Shaping a Minibinder for an ArsR Family Regulator

A tryptophan on a helix near the end of the target chain is the most distinctive residue of this binding site, offering a broad aromatic face among leucines and arginines. The target is an ArsR family DNA-binding transcriptional regulator from the Terrabacteria group, and the binder is a helical miniprotein of 93 residues.

Target sequence: MRYACDVEALAALADPVRRELVGLLARRGELAAGELAARFPVSRPAISRHLRVLREAGLVTARAEGKRRLYALDPAPLREIDDWLEPYRDLWARRLDALDTEIARGRRARRTGDDA

Starting binder: SNPEIILTLARILMNPDVSPDVVVEVIKELVKRADESDDPELKIGALLFILDRIRREKERGELDPEVFSRYLEVIESSGSYELVATFQLIIAQ

This is the structural model for those sequences.
Amino acid sequence: MRYACDVEALAALADPVRRELVGLLARRGELAAGELAARFPVSRPAISRHLRVLREAGLVTARAEGKRRLYALDPAPLREIDDWLEPYRDLWARRLDALDTEIARGRRARRTGDDA
Amino acid sequence: SNPEIILTLARILMNPDVSPDVVVEVIKELVKRADESDDPELKIGALLFILDRIRREKERGELDPEVFSRYLEVIESSGSYELVATFQLIIAQ
């Protein structure tokens, strides 16, 4: 179950407009669809369709505020991304440790070799 | 090898004394190497080391908005949608 939520989220993020929408929400927090649409060279209905895809993928939530709908990133998939990344963190940590060991071994060898 | 190059660049990012100009150049090289590879281990490795540097700069109060914007511009220019999407989801926190 490495990619259950992440696969659907990553598929939704294949589109560059949807990636930019996610980035904007990450930086600005909650925004109305009109505020989001103002930052893109696409139509207001196109932005609404993108937001729907993101919401159906679980990446975005919407809440009503009077006559407006406010969109925000859903924090739930972020926890699943951390679980997905953990094997890679372990792999690269081990590689870094191995490199540090080789560097330390090389420094010792150079000190003894240089005296010879 | 490609893992050795990623690790060498990562060690530069772990040095707290390198300037934002140097960090930007290292991030560019990590992104370039990730984009040139179809190996998810290399792509994710590059991403993880970049995120770790950004987190450490933020924790030290050294990540002003202009510097952060420079890093983001380089990362978001990647041709790898997996790298950009994963980065964006993580920084959403």

All structures and binding changes here are computed predictions, unconfirmed by measurement. At the start, binder helices 1 and 3 surround the target's Trp92, while helix 5 lies against target Leu13, Arg19, Leu78 and their neighbors. Every swap is made in the best binder so far, called the working design.

The first design has asparagine in place of Arg11, histidine in place of Glu41, leucine in place of Gln88 and isoleucine in place of Leu89. Arg11 and Glu41 form salt bridges with target Asp100 and Arg95, respectively, Gln88 rests on target Arg19, and Leu89 meets a nonpolar patch around target Leu78. Next to the starting binder, this variant is predicted to bind far worse. It has no reliable pose, so contacts cannot explain the result, though removing both bridging charges is a plausible cause.

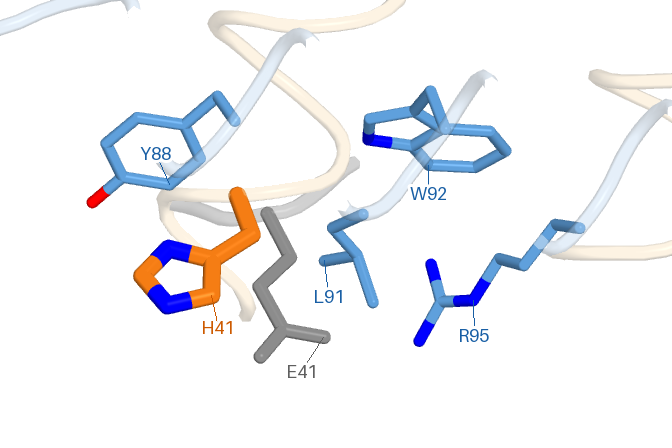
Histidine in place of Glu41, laid onto the earlier pose, with the old side chain gray, the new one orange, and target Tyr88, Leu91, Trp92 and Arg95 blue. The close-ups each come from a single predicted structure, whose polar contacts are dashed; some don't hold up in repeat predictions, and the text doesn't count them.

The next design has alanine in place of Leu72 on helix 4 and, on helix 5, proline in place of Tyr81, leucine in place of Glu82 and alanine in place of Gln88. Leu72 grazes target Arg27, Tyr81 covers target Leu10, Leu13 and Ala14, Glu82 has no steady partner, and Gln88 meets target Arg19. Built from the starting binder, this variant is predicted to be much the stronger, and it becomes the working design.

The pose shifts. Pro81 stays on target Leu10 and Leu13, Leu82 reaches target Leu85, Ala88 sits lightly by target Val22 and Ala26, and Ala72 is out of contact. Binder Arg55 gains a salt bridge to target Asp82, although it also nears the like charge of target Arg89. Smaller side chains and a new nonpolar contact may let helix 5 settle better, but no single swap can take the credit.

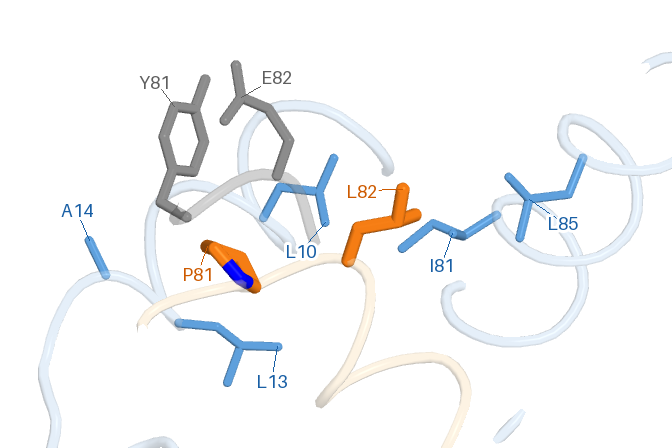
Proline in place of Tyr81 and leucine in place of Glu82, with the old binder laid onto the new pose beside target Leu10, Leu13, Ala14, Ile81 and Leu85.

Phenylalanine in place of Leu82 enlarges the side chain resting on target Leu85. Following this swap, predicted binding is sharply reduced. The ring touches target Ile81 and Trp84 as well as Leu85, so lost contact is not the explanation. A bulky, rigid ring may fit this space less comfortably than leucine.

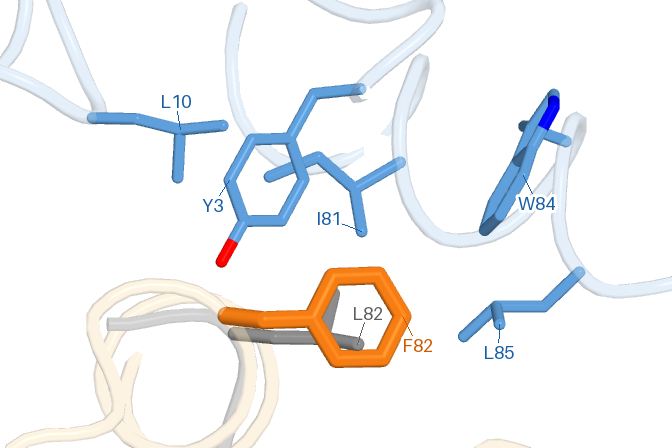
Phenylalanine in place of Leu82, with target Tyr3, Leu10, Ile81, Trp84 and Leu85.

Isoleucine in place of Ala92 alters the end of helix 5, where alanine touches target Ala26. The variant's affinity is expected to rise above that of the working design, and the swap is carried forward. Ile92 keeps that contact and reaches target Leu73 and Pro75, probably burying nonpolar surface that a methyl group leaves uncovered.

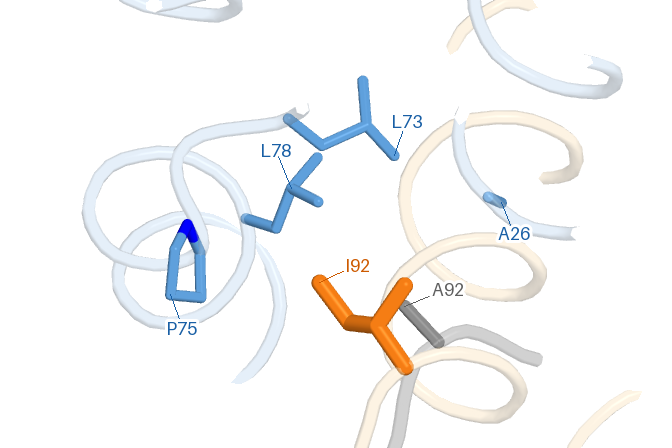
Isoleucine in place of Ala92, with target Ala26, Leu73, Pro75 and Leu78.

Alanine in place of Asn2 changes a helix 1 residue with no lasting target contact. Next to the working design, the variant is predicted to bind about equally well, and it is not kept. Alanine finds no partner either, which likely explains the indifference.

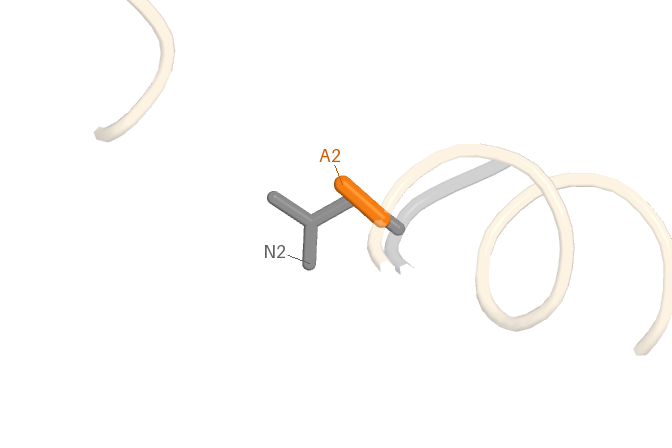
Alanine in place of Asn2, with no target residue near enough to draw.

Histidine in place of Ala88 puts a ring where a methyl group brushes target Val22, Ala26, Leu73 and Leu78. Made from the working design, this variant is modelled as the weaker binder. His88 presses on target Val22, Gly23 and Ala26, and binder Glu76 loses its salt bridge to target Arg27. The helices may lie too close here to admit a ring.

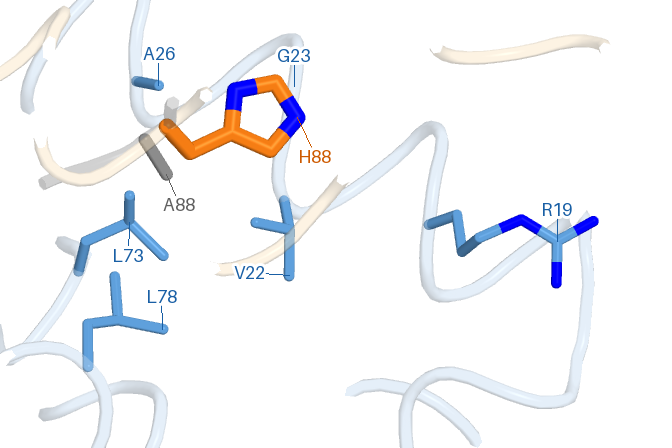
Histidine in place of Ala88, with target Val22, Gly23, Ala26, Leu73 and Leu78.

Another design combines glutamate in place of Arg55, threonine in place of Val84, methionine in place of Ala85 and glutamine in place of Ala88. Arg55 pairs with target Asp82, Val84 lies on target Arg19, and both alanines skim nonpolar target surface. Following these swaps, computed binding is greatly reduced. Glu55 has no partner, Thr84 stays on target Arg19, Met85 pushes among target Leu10, Leu13, Leu78 and Ile81, and Gln88 meets target Val22 and Ala26. The lost bridge and crowding under helix 5 could both contribute.

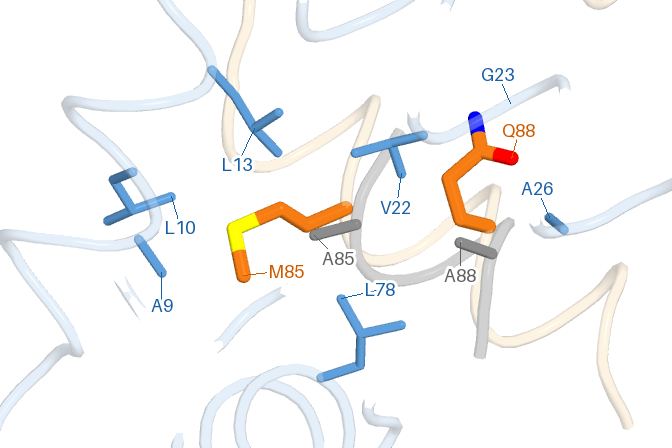
Methionine in place of Ala85 and glutamine in place of Ala88, with target Leu10, Leu13, Val22, Ala26 and Leu78.

The next design has tyrosine in place of both Leu42 and Ile44, isoleucine in place of Leu48 and phenylalanine in place of Ala88. On helix 3, Leu42 touches target Trp92, Ile44 target Trp84 and Tyr88, and Leu48 target Leu85, Tyr88 and Arg89, while Ala88 on helix 5 faces target Val22. The variant's predicted affinity sinks below that of the working design. The tyrosines keep the old contacts, and Tyr44 adds target Leu85, but Ile48 loses it. Phe88 lies where histidine did and may crowd the same spot, though the effects cannot be separated.

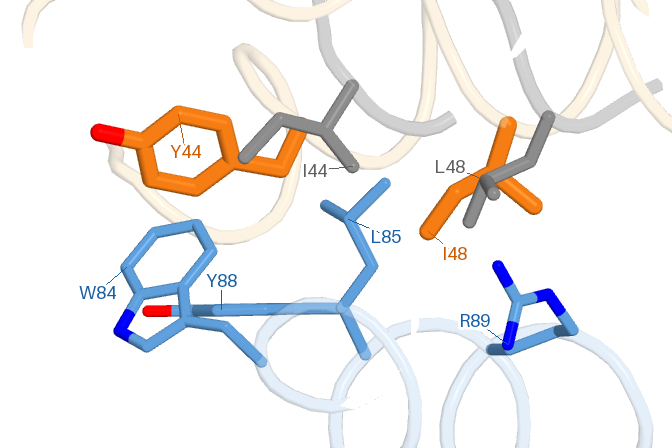
Isoleucine in place of Leu48 and tyrosine in place of Ile44, with target Trp84, Leu85, Tyr88 and Arg89.

Glutamate in place of Pro40 now joins isoleucine in place of both Leu42 and Leu48, and arginine in place of Leu89. Pro40 has no steady partner, Leu42 and Leu48 make the contacts just described, and Leu89 lies on target Leu78, Arg79 and Asp82. Next to the working design, this variant is expected to bind worse. Glu40 only grazes the target and Ile42 stays on target Trp92, but Ile48 again misses target Leu85, and the new arginine brings its charge close to target Arg79. Repulsion and poorer packing may outweigh a new bridge from binder Asp52 to target Arg89.

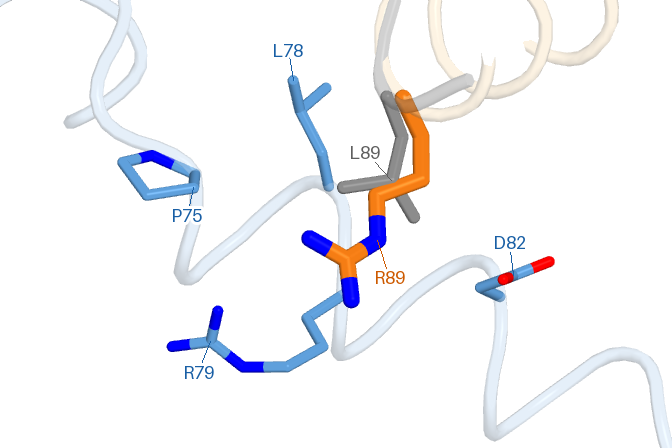
Arginine in place of Leu89, with target Pro75, Leu78, Arg79 and Asp82.

Isoleucine in place of Leu47 alters a helix 3 residue that does not steadily touch the target. Built from the working design, the variant is predicted to be neither stronger nor weaker, so leucine stays. Ile47 also lies off the interface, and small contact changes around target Leu96 and Leu99 seem to matter little.

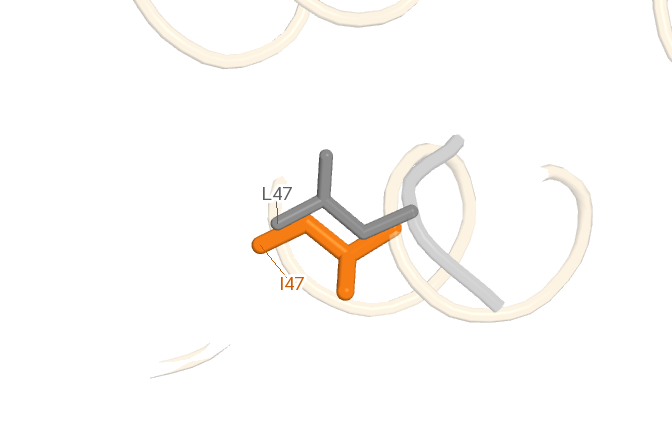
Isoleucine in place of Leu47, with no target residue near enough to draw.

Phenylalanine in place of Leu89 changes the side chain lying across target Leu78, Arg79 and Asp82. Following this swap, modelled binding is essentially unaltered, and leucine is retained. The ring covers the same residues, suggesting that either nonpolar shape serves. Elsewhere, binder Glu76 trades its bridge to target Arg27 for contacts with target Arg19 and Glu20.

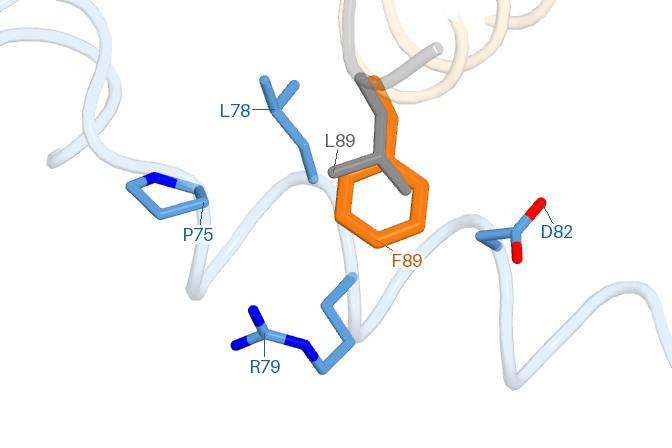
Phenylalanine in place of Leu89, with target Pro75, Leu78, Arg79 and Asp82.

Aspartate in place of Gly79 adds a charge to the loop before helix 5, where glycine just reaches target Arg19. The variant's affinity is expected to stay level with the working design, which keeps glycine. Asp79 forms a salt bridge with that arginine, but the cost of drawing both charges away from water may cancel the benefit.

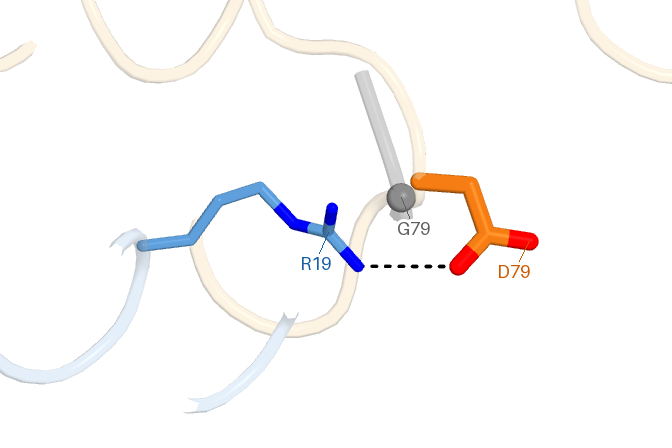
Aspartate in place of Gly79, with target Arg19.

Aspartate in place of Gly79 returns alongside glutamate in place of Arg33, isoleucine in place of Leu48 and alanine in place of Ile92. Arg33 sits off the interface on helix 2, Leu48 reaches target Leu85, and Ile92 covers target Ala26, Leu73 and Pro75. Next to the working design, this variant is predicted to bind worse. Glu33 touches nothing on the target and the Asp79 bridge reappears, but Ile48 loses target Leu85 and Ala92 scarcely reaches its patch. Undoing the earlier gain at position 92 probably explains at least part of the loss.

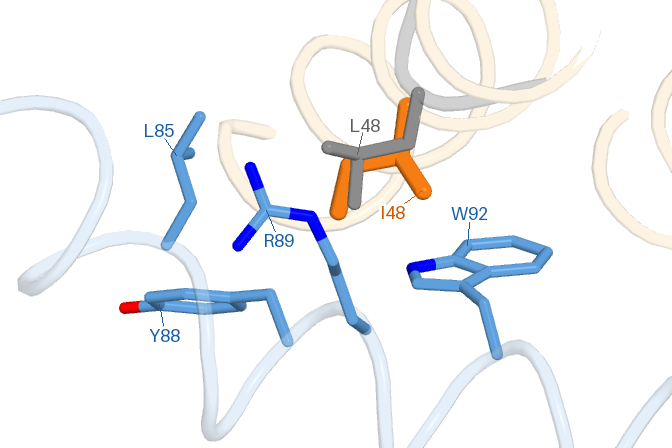
Isoleucine in place of Leu48, with target Leu85, Tyr88, Arg89 and Trp92.

Glutamate in place of Pro3 changes the start of helix 1, where proline brushes target Trp92. Made from the working design, the variant is computed to be neither stronger nor weaker, and is set aside. Glu3 lies against target Trp92 and bridges to target Arg95. That arginine already pairs with binder Glu41, so another partner may add little.

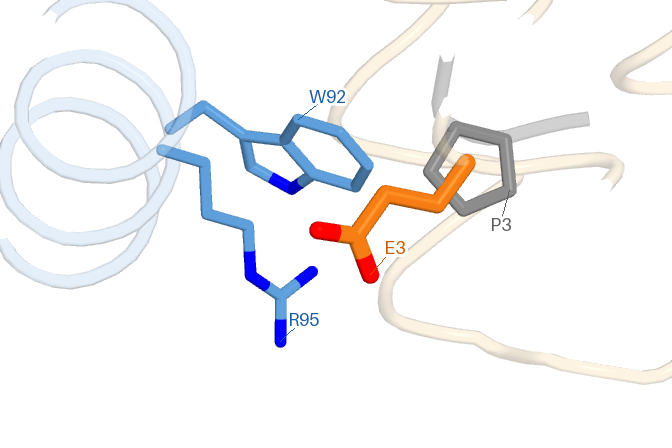
Glutamate in place of Pro3, with target Trp92 and Arg95.

Leucine in place of Glu76 replaces the helix 4 residue that pairs with target Arg27. Following this swap, predicted binding is about the same, and glutamate stays. Leu76 rests on target Glu20 and Gly23 and makes a backbone hydrogen bond with target Arg19. Either these contacts compensate or the bridge is worth little.

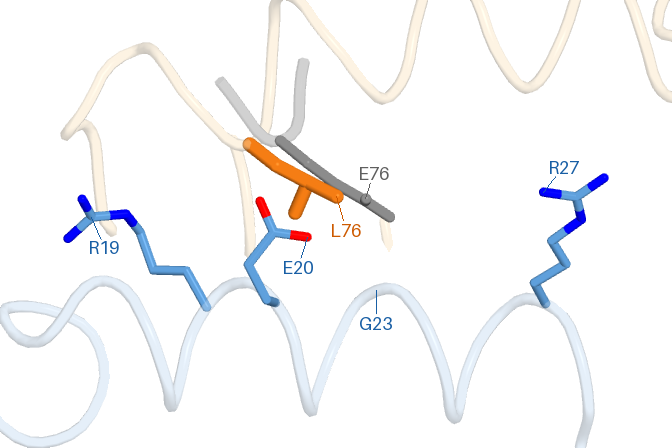
Leucine in place of Glu76, with target Arg19, Glu20, Gly23 and Arg27.

A further design has phenylalanine in place of Leu7, histidine in place of Arg55, and isoleucine in place of both Gly79 and Pro81. Leu7 nests among target Trp92, Arg95, Leu96 and Leu99, Arg55 bridges to target Asp82, Gly79 skims target Arg19, and Pro81 meets target Leu10 and Leu13. The variant's predicted affinity sinks far below that of the working design. No dependable pose emerges, so crowding at position 7, a lost bridge and a strained loop remain guesses.

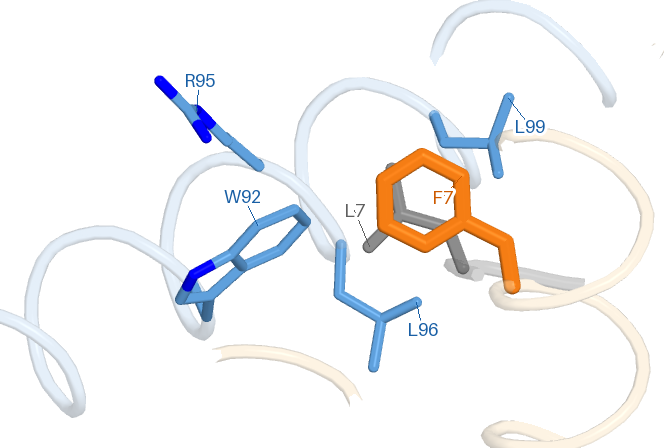
Phenylalanine in place of Leu7, with target Trp92, Arg95, Leu96 and Leu99.

The best design overall carries alanine in place of Leu72, proline in place of Tyr81, leucine in place of Glu82, alanine in place of Gln88 and isoleucine in place of Ala92. Its interface is modelled with confidence, and it is predicted to bind far better than the start.

Final binder: SNPEIILTLARILMNPDVSPDVVVEVIKELVKRADESDDPELKIGALLFILDRIRREKERGELDPEVFSRYAEVIESSGSPLLVATFALIIIQ

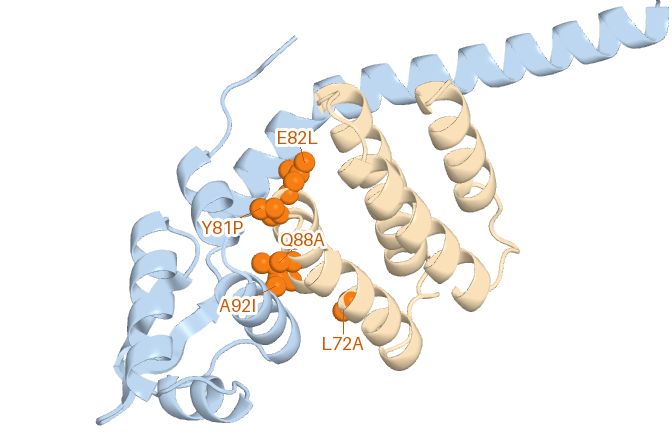
The final complex, with the target pale blue, the binder pale orange and the side chains that differ from the start as orange spheres.

The predictions favor a binder that surrounds target Trp92 and the neighboring helical surface with nonpolar side chains, here Ile6, Leu7, Met14, Leu42, Ile44, Leu48 and Phe49. Binder Arg11, Glu41 and Arg55 complement target Asp100, Arg95 and Asp82, respectively. Designs that give up these charges, or put isoleucine at position 48, fare worse, although those swaps are never tested alone. Extra salt bridges from positions 3 and 79 bring no predicted gain.

Along binder helix 5, the predictions favor matching size to space: proline at 81, leucine rather than phenylalanine at 82, alanine at 88 and perhaps 85, leucine or phenylalanine at 89, and isoleucine rather than alanine at 92. They argue against bulk facing target Val22 and Gly23 and, less certainly, against a positive charge beside target Arg79.